The binder covers a surface of urease subunit gamma from Sporosarcina pasteurii where helices lie beside an acidic strand, and it extends onto nearby loops and the C-terminal tail.

Target sequence: MHLNPAEKEKLQIFLASELLLRRKARGLKLNYPEAVAIITSFIMEGARDGKTVAMLMEEGKHVLTRDDVMEGVPEMIDDIQAEATFPDGTKLVTVHNPIS

Starting antibody Fv: VH: QVQLVESGGGVVRPGRSLRLSCAASGFTVSDYKMNWVRQAPGKGLEWVAYIRGERGEKYYRDSVKGRFTISRDDSKNTLYLQMNSLRTEDTAVYYCARIGSFKFRFSAISSGMDVWGLGTTVTVSS VL: DIVMTQSPLSLSVTPGEPASISCRSSQSLQLSNGIMLLDWYLQKPGHSPQLLIYLLSNRASGVPDRFSGSGSGTEYTLKISRVEAEDVGVYYCMQALGSSYTFGQGTKLEIK

Modelled complex:
């Protein structure tokens, strides 16, 4: 299997997100890179599922709660931004202040 | 160029009100966490309040809660601090400060007050 | 609130010599591996504060590489490898964890 750097990065984010959902299910609080990985994966997978940019921007604010993450994480993250593949092309999705 | 300019300071008696303004240029205030930090004469720095970007959630030091209100007017690109029921211990130079937003591969992180104004002086005395 | 304690409160240094300023927090500022919400600021005489170090060890734009930040647990250190005349002023650490920020008391650096 030959993956370019962008394809390798997407795979790493997806695998990280799957492992981190297992940690969340055990009640472990997520740190900064873990929260980023989960929400980024949500954007990328949601686009492939046919959700719109507007839906992802709003729904992305509800993927993780303050209780899911370590103290300080919500206030530290200004936005999460990813290019995602939609049925009609590649678009940039930005979720501002994703954890309230 | 990125710049912050404070105004609205002055001399007032205890119990009165003042409104401080901080005009920003070179960036959009609603994209950043914005702060007021004060410094009493001969004393250290003291954080007063901040407002988060976009949704504008507001946070205050305990000693000013209920008396001070941070706000912004996005159409004027200006941050405000409404100071009510002023006390002599509120006497200080008030600085407006932006917290930097540092872009990484998939996120922007708020850290570090990377832009400061020159300050505006508030004196509360009888 | 997280209490930030600096030492020393005053420091007198011969030009060209190193200086070290300590900061202690009442609780951990660690958010993740290698990420600590600790900043350092310098206020030169008659000026507004300026950012030196953010996230424990990252130098702000334009800050010379003679400045470095480090720390572990609840102990943090700002080091200046060779003090220069323009380094005089008051140095502050600040915690940025959560919804409430706290500065240390400040450390005044002077040239002998």
């Amino acid at each position: 299997m030959h993956l370019n750097p962008a394809e390798k990065e997407k795979l790493q984010i997806f695998l990280a997100s799957e492992l981190l959902l297992r940690r969340k299910a055990r009640g472990l609080k997520l740190n900064y890179p873990e929260a980023v990985a989960i929400i980024t994966s949500f954007i990328m997978e949601g686009a492939r599922d046919g959700k719109t940019v507007a839906m992802l921007m709003e729904e992305g604010k509800h993927v993780l709660t303050r209780d899911d993450v370590m103290e300080g994480v919500p206030e530290m993250i200004d936005d999460i931004q990813a290019e995602a593949t939609f049925p009609d092309g590649t678009k940039l999705v930005t979720v501002h202040n994703p954890i309230s | 160029q990125v710049q912050l300019v404070e105004s609205g300071g002055g001399v007032v008696r205890p119990g009165r009100s003042l409104r401080l303004s901080c005009a920003a240029s070179g960036f959009t205030v609603s994209d950043y966490k914005m702060n007021w930090v004060r410094q009493a004469p001969g004393k250290g720095l003291e954080w007063v309040a901040y407002i988060r970007g976009e949704r504008g959630e507001k946070y205050y030091r305990d000693s000013v809660k209920g008396r001070f209100t941070i706000s912004r007017d996005d159409s004027k690109n200006t941050l405000y601090l409404q100071m009510n029921s002023l006390r002599t211990e509120d006497t200080a130079v008030y600085y407006c400060a932006r917290i930097g937003s540092f872009k990484f591969r998939f996120s922007a992180i708020s850290s570090g007050m990377d832009v400061w104004g020159l300050g505006t002086t508030v004196t509360v005395s009888s | 609130d997280i209490v930030m304690t600096q030492s020393p409160l005053s420091l007198s240094v011969t030009p060209g010599e190193p200086a070290s300023i300590s900061c202690r927090s009442s609780q951990s500022l660690q958010l993740s591996n290698g990420i600590m919400l600790l900043d350092w600021y310098l206020q030169k005489p008659g000026h507004s504060p300026q950012l030196l170090i953010y996230l424990l060890s990252n130098r702000a734009s334009g800050v010379p590489d003679r400045f470095s930040g480090s720390g572990s647990g609840t102990e943090y250190t700002l080091k200046i490898s060779r003090v220069e005349a323009e380094d005089v002023g008051v140095y502050y650490c600040m915690q940025a964890l959560g919804s409430s920020y706290t500065f240390g008391q400040g450390t005044k650096l002077e040239i002998k």

Numbering is sequential along each chain, and binder residues are marked heavy or light. At the start, CDR-H3 makes backbone hydrogen bonds with target M76, D78, D79 and Q81. CDR-H2 meets the tail, while CDR-L1 lies over target Y32 and M76. All structures and binding outcomes here are computed, and none has been checked by experiment.

## Variant 1

The changes are heavy K33Y, S107R and S110I. The original side chains hydrogen-bond, respectively, to the target's E75 backbone, Y32 and D78. The variant is likely to bind far less avidly than the starting design. No reliable pose emerges. Arginine may be too large for the serine's place, but no change is tested alone.

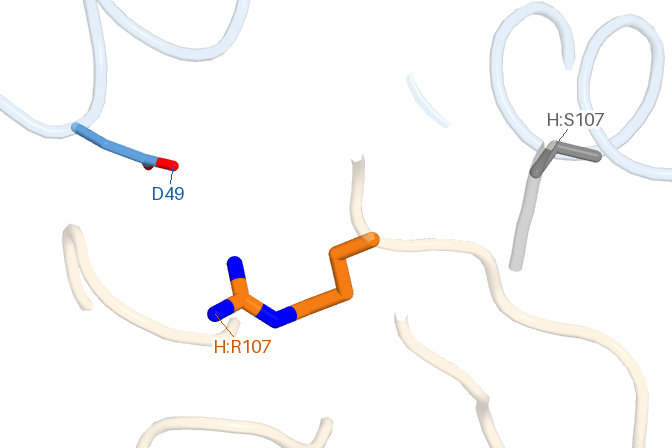
Heavy S107R near target D49, with the old binder laid onto the new pose, the old side chain gray, the new one orange and target residues blue. In every panel, a dashed line is a polar contact in that particular model; the discussion ignores those that don't recur across predictions.

## Variant 2

Heavy G53Q and R105H come with light L31E. The glycine grazes target N97, the arginine forms a salt bridge with target E9, and the leucine rests on target Y32, G72, V73 and M76. Predicted affinity goes down from the start. The new pose is uncertain, though losing a salt bridge and putting charge on a nonpolar patch are both plausible costs.

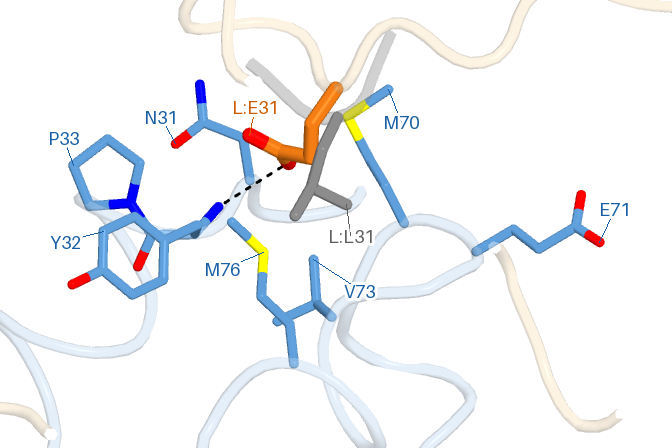
Light L31E with target Y32, V73 and M76.

## Variant 3

This variant carries heavy R55G, K103N and S107Y. The arginine hydrogen-bonds to target N97 and S100, the lysine pairs with target D79, and the serine bonds to target Y32. Predicted binding is far lower than at the start. The binder cannot be placed with confidence. As in variant 1, a large residue at heavy 107 may crowd the interface.

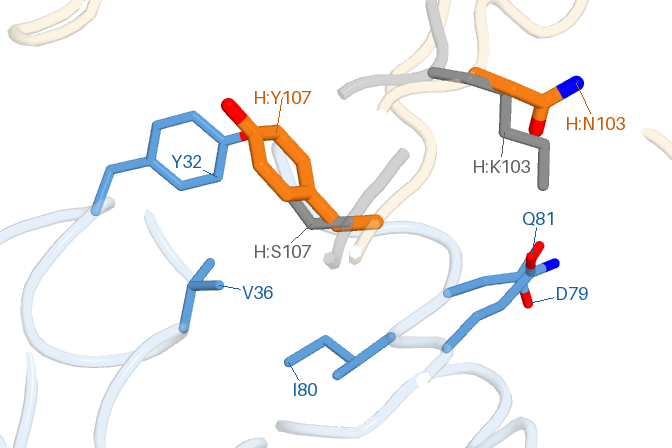
Heavy S107Y and K103N with target Y32, V36, D79 and Q81.

## Variant 4

Heavy R52A replaces an arginine bonded to the backbone of target P74 and I99. Heavy A108G alters a residue whose backbone pairs with target D78 and D79. According to the prediction, the variant binds far worse than the start, which remains the running best. There is no dependable pose to inspect. Glycine's flexibility might loosen the strand pairing, though the two effects are not separated.

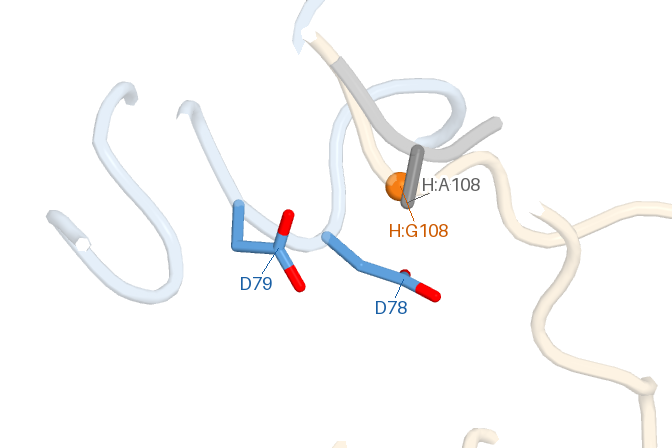
Heavy A108G with target D78 and D79.

## Variant 5

Heavy F106Y and A108T join light L31I. The phenylalanine sits against target E9, I13, T40 and M44, the alanine pairs with target D78 and D79, and the leucine covers the patch around target M76. Together, the changes give a greatly improved predicted affinity, and this becomes the running best.

Heavy Y106 keeps most of the ring packing and adds a hydrogen bond to target E9. Heavy T108 retains the backbone pairing, packs against the strand and bonds to target Q81. Light I31 touches target Y32 and M76. The backbones of heavy F104 and S107 gain bonds to target Q81, while heavy K103 loses its salt bridge. Threonine favors extended backbones and may steady the pairing, but the credit belongs to the set.

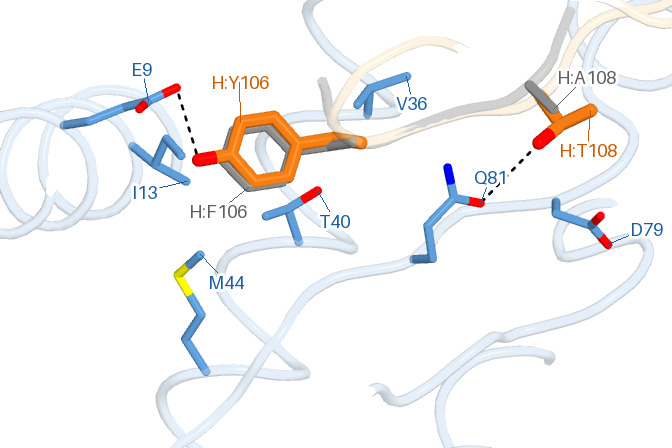
Heavy F106Y and A108T with target E9, I13, T40, M44, D79 and Q81.

## Variant 6

The changes are heavy E54Y and F104K. In the running best, the glutamate leans on target H96, and the phenylalanine's backbone bonds to target Q81. Entry note: the variant is predicted to bind slightly more tightly, and both changes are carried forward. Heavy Y54 lies against target H96 and N97, heavy K104 makes only faint contact, and heavy T108 trades packing for hydrogen bonds at target D79. The ring's broader contact may contribute.

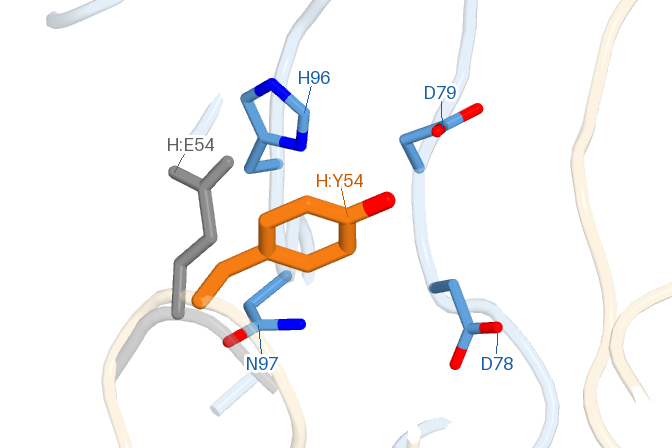
Heavy E54Y with target D78, D79, H96 and N97.

## Variant 7

Light Q30A and S99T alter residues that only brush target M70 and E75, respectively. The variant is likely to bind about as well as the running best, and is not kept. Light A30 still brushes target M70, and light T99 now rests on target E75, a contact perhaps too peripheral to matter.

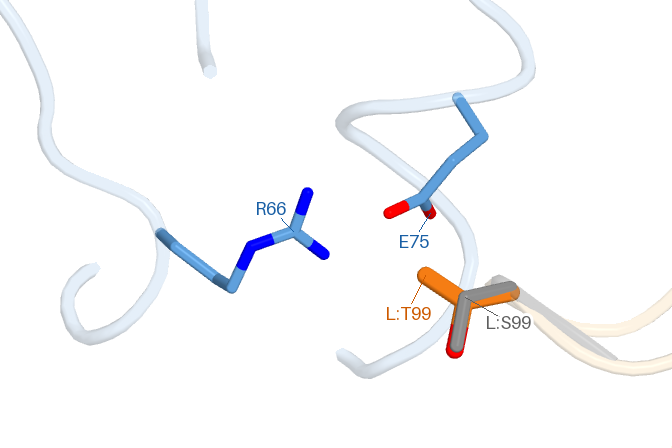
Light S99T with target R66 and E75.

## Variant 8

Heavy Y54E replaces the ring lying on target H96 and N97, and light G98S replaces a glycine grazing target G72 and E75. Predicted affinity goes down, so the running best stands. Heavy E54 hardly reaches target H96, and light S98 skims target E71. Heavy Y106 loses contact with target M44, while heavy R52 gains a salt bridge to target D78. These mixed shifts offer no clear cause.

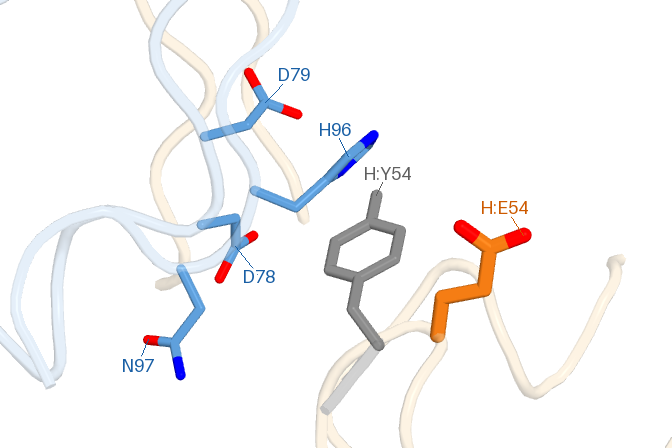
Heavy Y54E with target D78, D79, H96 and N97.

## Variant 9

Heavy Y106F removes the hydroxyl bonded to target E9, and light G98S alters the glycine near target G72 and E75. Predicted binding is steady, and neither change is adopted. Heavy F106 keeps the ring packing and the backbone bond to target Q81, while light S98 skims target E71. The hydroxyl appears dispensable.

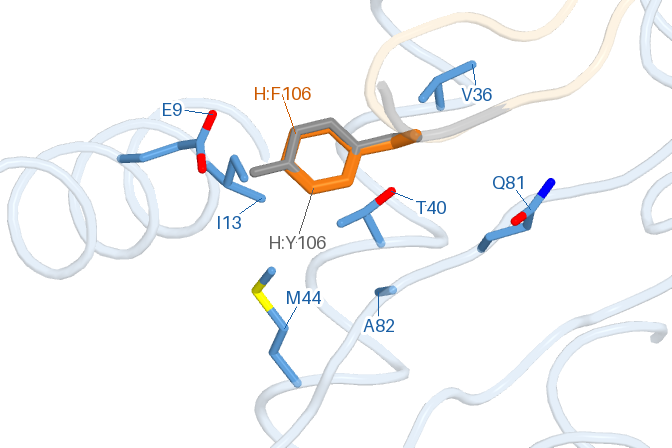
Heavy Y106F with target E9, I13, T40 and M44.

## Variant 10

Heavy Y54E and Y106F replace the tyrosine on target H96 and N97 and the tyrosine bonded to target E9. According to the prediction, the variant binds much like the running best, which stays. Heavy E54 grazes target K61 and H96, and heavy F106 remains against the helices. Each change from variant 8 is thus tolerated in another pairing, so neither alone explains that loss.

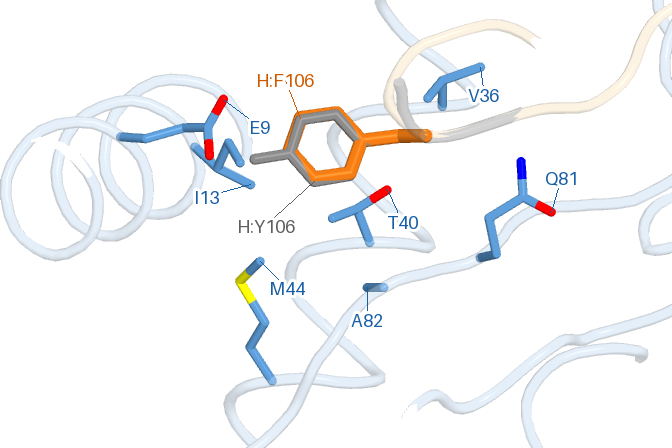
Heavy Y106F with target E9, I13, T40, Q81 and A82.

## Variant 11

Heavy R52I comes with light S99T. The arginine bonds to the backbone of target P74 and I77 but sits near the positive target R66, and the serine brushes target E75. Computed affinity is conserved, and the running best is unchanged. Heavy I52 just reaches target N97, and light T99 rests on target E75. Relief from repulsion may offset the lost bonds.

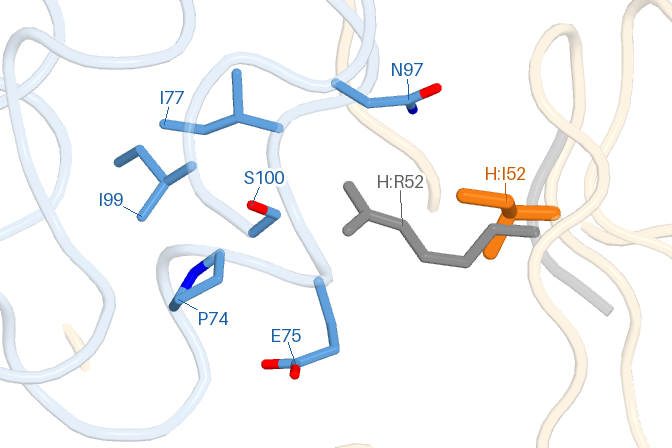
Heavy R52I with target P74, E75, I77 and N97.

## Variant 12

The changes are heavy Y106E and S110Q. The tyrosine lies against target E9, I13, T40 and M44, and the serine's side chain bonds to target D78. Entry note: the variant is expected to bind far less tightly than the running best, and is dropped. Both positions keep their backbone bonds, but heavy E106 packs only against target T40 and brings negative charge close to target E9. Heavy Q110 touches target D78 without bonding to it. Lost ring packing and repulsion are the likeliest causes, though glutamine may contribute.

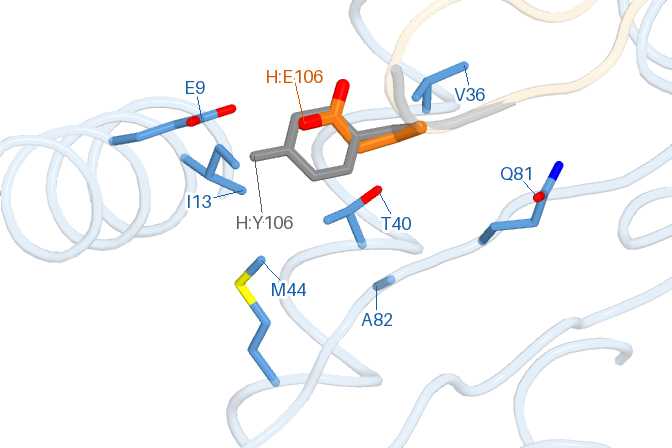
Heavy Y106E with target E9, I13, T40 and M44.

## Variant 13

Heavy Y106F and S107A remove hydroxyls bonded to target E9 and Y32, while light G98S adds one where glycine grazes target G72 and E75. Modelled binding is steady, and the running best holds. Heavy F106 keeps its packing, heavy A107 still fits against target V36, and light S98 skims target E71. Small size at heavy 107 seems to matter more than its hydrogen bond.

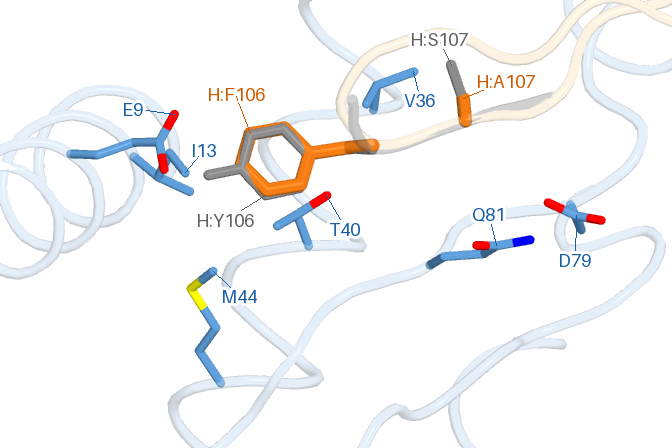
Heavy Y106F and S107A with target E9, V36, T40 and Q81.

## Variant 14

Heavy Y50K and S110F join light I31V. The old side chains respectively graze target E75, bond to target D78 and lean on target M76. The variant is likely to bind about as avidly as the running best, and is set aside. Heavy K50 remains marginal. Heavy F110 lies on target D78 and keeps the backbone bond to target M76, suggesting room for bulk here. Light V31 contacts target G72, V73 and M76 and makes a backbone bond with target Y32.

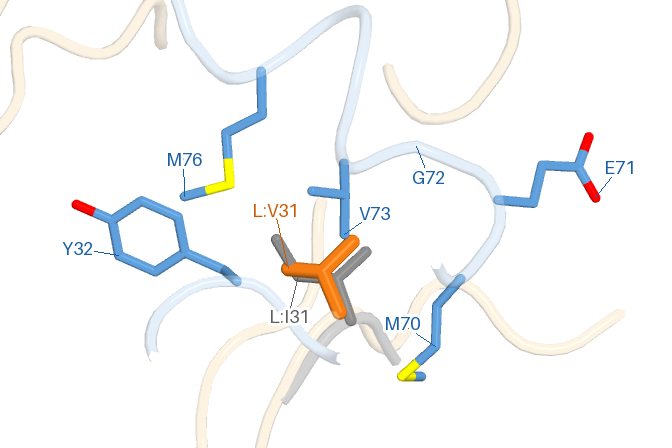
Light I31V with target Y32, G72, V73 and M76.

## Variant 15

Heavy K33H and Y54H replace the lysine bonded to the target's E75 backbone and the tyrosine on target H96 and N97. Predicted affinity falls below the running best, so neither is kept. Heavy H33 preserves the bond, but heavy H54 packs only against target N97, and heavy Y106 loses contact with target M44. Similar losses are tolerated in variant 10, so the contacts leave this drop unexplained.

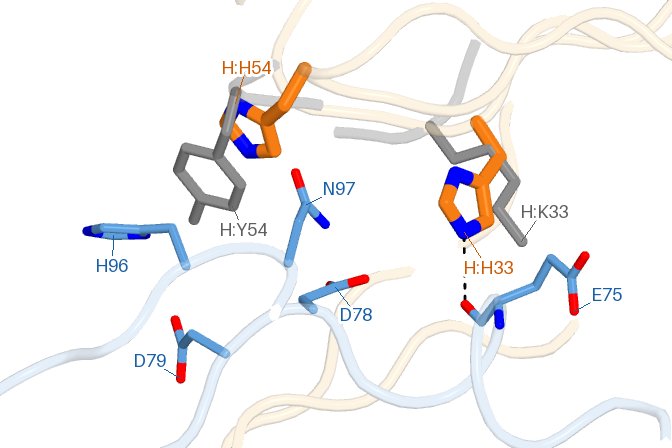
Heavy Y54H and K33H with target E75, H96 and N97.

## Variant 16

This variant has heavy R55G and I109L with light G98S. The arginine bonds to target N97 and S100 near target K61, the isoleucine covers target Y32 and M76, and the glycine grazes target G72 and E75. Predicted binding is level with the running best, which stays. Heavy G55 gives up those bonds, heavy L109 extends its packing to target I77, and light S98 remains marginal. New bonds from heavy R52 and G53 to target N97, along with reduced repulsion, may compensate.

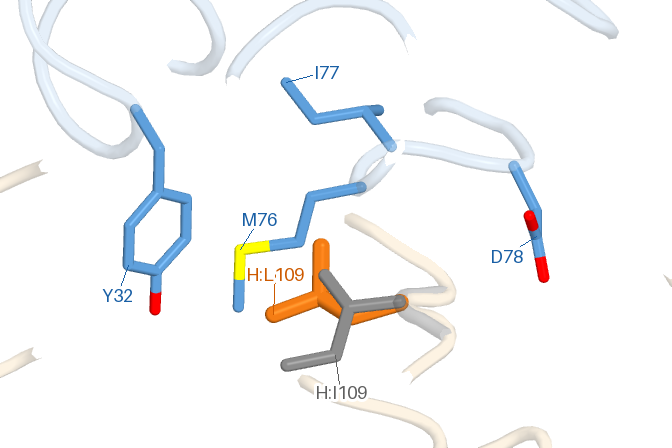
Heavy I109L with target Y32, M76, I77 and D78.

## Variant 17

Heavy R52K replaces the arginine bonded to the backbone of target P74 and I77, and light Q27K replaces a glutamine bonded to target E71. According to the prediction, binding hardly differs from the running best, and the changes are left behind. Heavy K52 bonds to target N97 and remains near target R66. Light K27 forms a salt bridge with target E71, perhaps too exposed to water to add much.

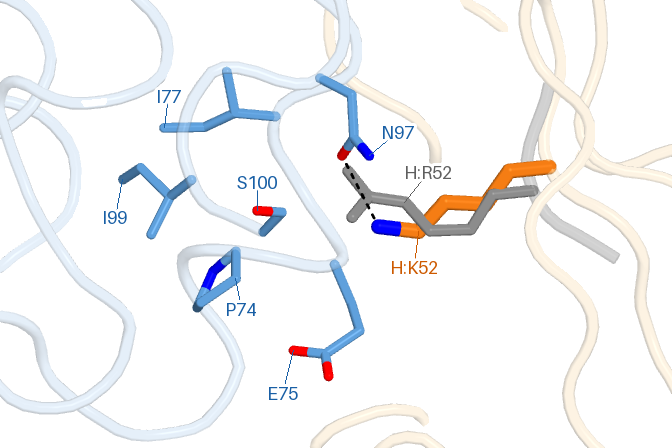
Heavy R52K with target P74, I77 and N97.

## Variant 18

Heavy K33Y and Y50S both lie by target E75, which the lysine holds by its backbone and the tyrosine only brushes. Predicted affinity is conserved, leaving the running best in place. Heavy S50 makes no lasting contact, but heavy Y33 and Y59 settle against target E75, the latter with a hydrogen bond. These contacts probably stand in for the lysine's.

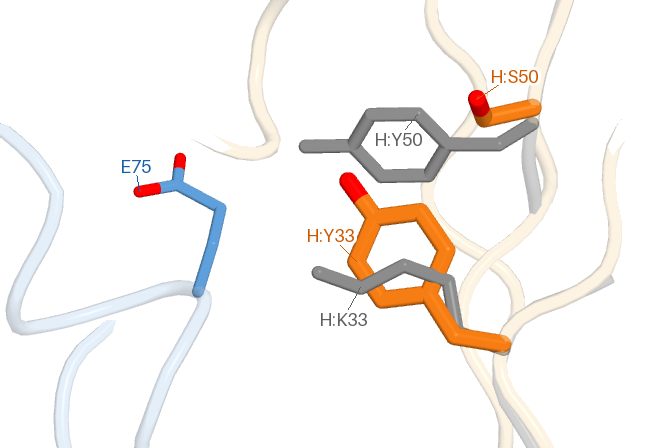
Heavy K33Y and Y50S with target E75.

## Variant 19

Heavy G53A and light Q30A alter residues in faint contact with target N97 and M70, respectively. Entry note: the variant is predicted to bind slightly more tightly, and becomes the running best. The backbone of heavy A53 bonds to target N97, light A30 stays marginal, and heavy R52 loses its bond to target I77. Since light Q30A brings no evident gain in variant 7, a steadier CDR-H2 is the likelier explanation.

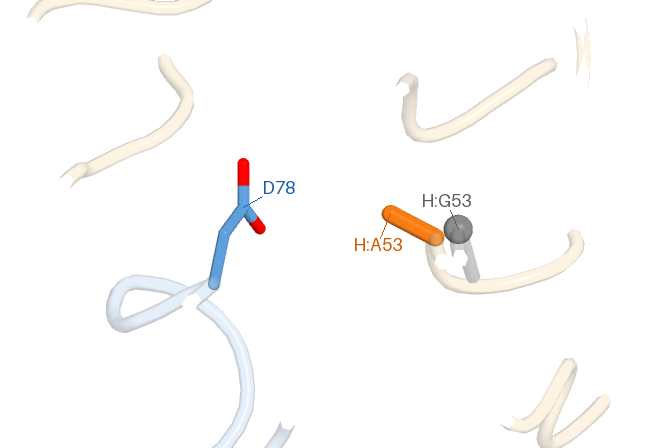
Heavy G53A with target D78.

## The resulting design

The overall best is variant 19, with a confidently modelled interface and predicted binding far stronger than at the start. It carries heavy G53A, E54Y, F104K, F106Y and A108T, and light Q30A and L31I.

Final sequence: VH: QVQLVESGGGVVRPGRSLRLSCAASGFTVSDYKMNWVRQAPGKGLEWVAYIRAYRGEKYYRDSVKGRFTISRDDSKNTLYLQMNSLRTEDTAVYYCARIGSFKKRYSTISSGMDVWGLGTTVTVSS VL: DIVMTQSPLSLSVTPGEPASISCRSSQSLAISNGIMLLDWYLQKPGHSPQLLIYLLSNRASGVPDRFSGSGSGTEYTLKISRVEAEDVGVYYCMQALGSSYTFGQGTKLEIK

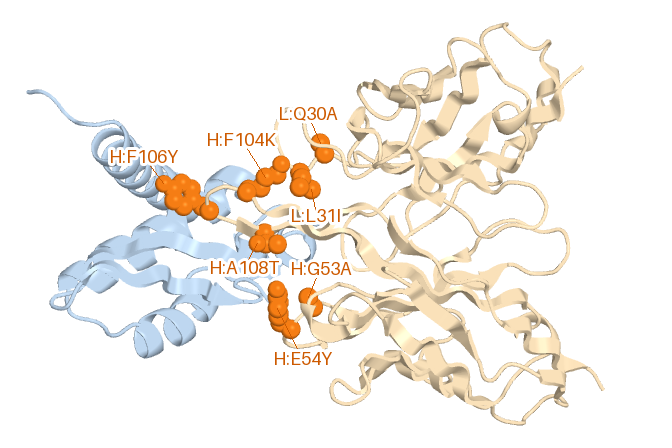
The final complex, with the target pale blue, the binder pale orange and side chains that differ from the start as orange spheres.

## What this target wants

The predictions favor a CDR-H3 that pairs its backbone with the target from M76 to Q81. Heavy 106 suits an aromatic ring, tyrosine or phenylalanine, against target E9, I13, T40 and M44, with heavy R105 supplying a positive partner for target E9. The favored designs have small serine or alanine at heavy 107, threonine at heavy 108, and isoleucine or leucine at heavy 109 over target Y32 and M76. Isoleucine or valine at light 31 covers the same patch.

Near the target's tail, heavy A53 and Y54 accompany slight predicted gains. The arginines at heavy 52 and 55 can be replaced in some combinations, and extra contacts at target E71 and E75 bring little.

The predictions argue against bulk at heavy 107, glycine at heavy 108, and acidic side chains at heavy 106 or light 31, although each of these warnings is inferred from variants with more than one change.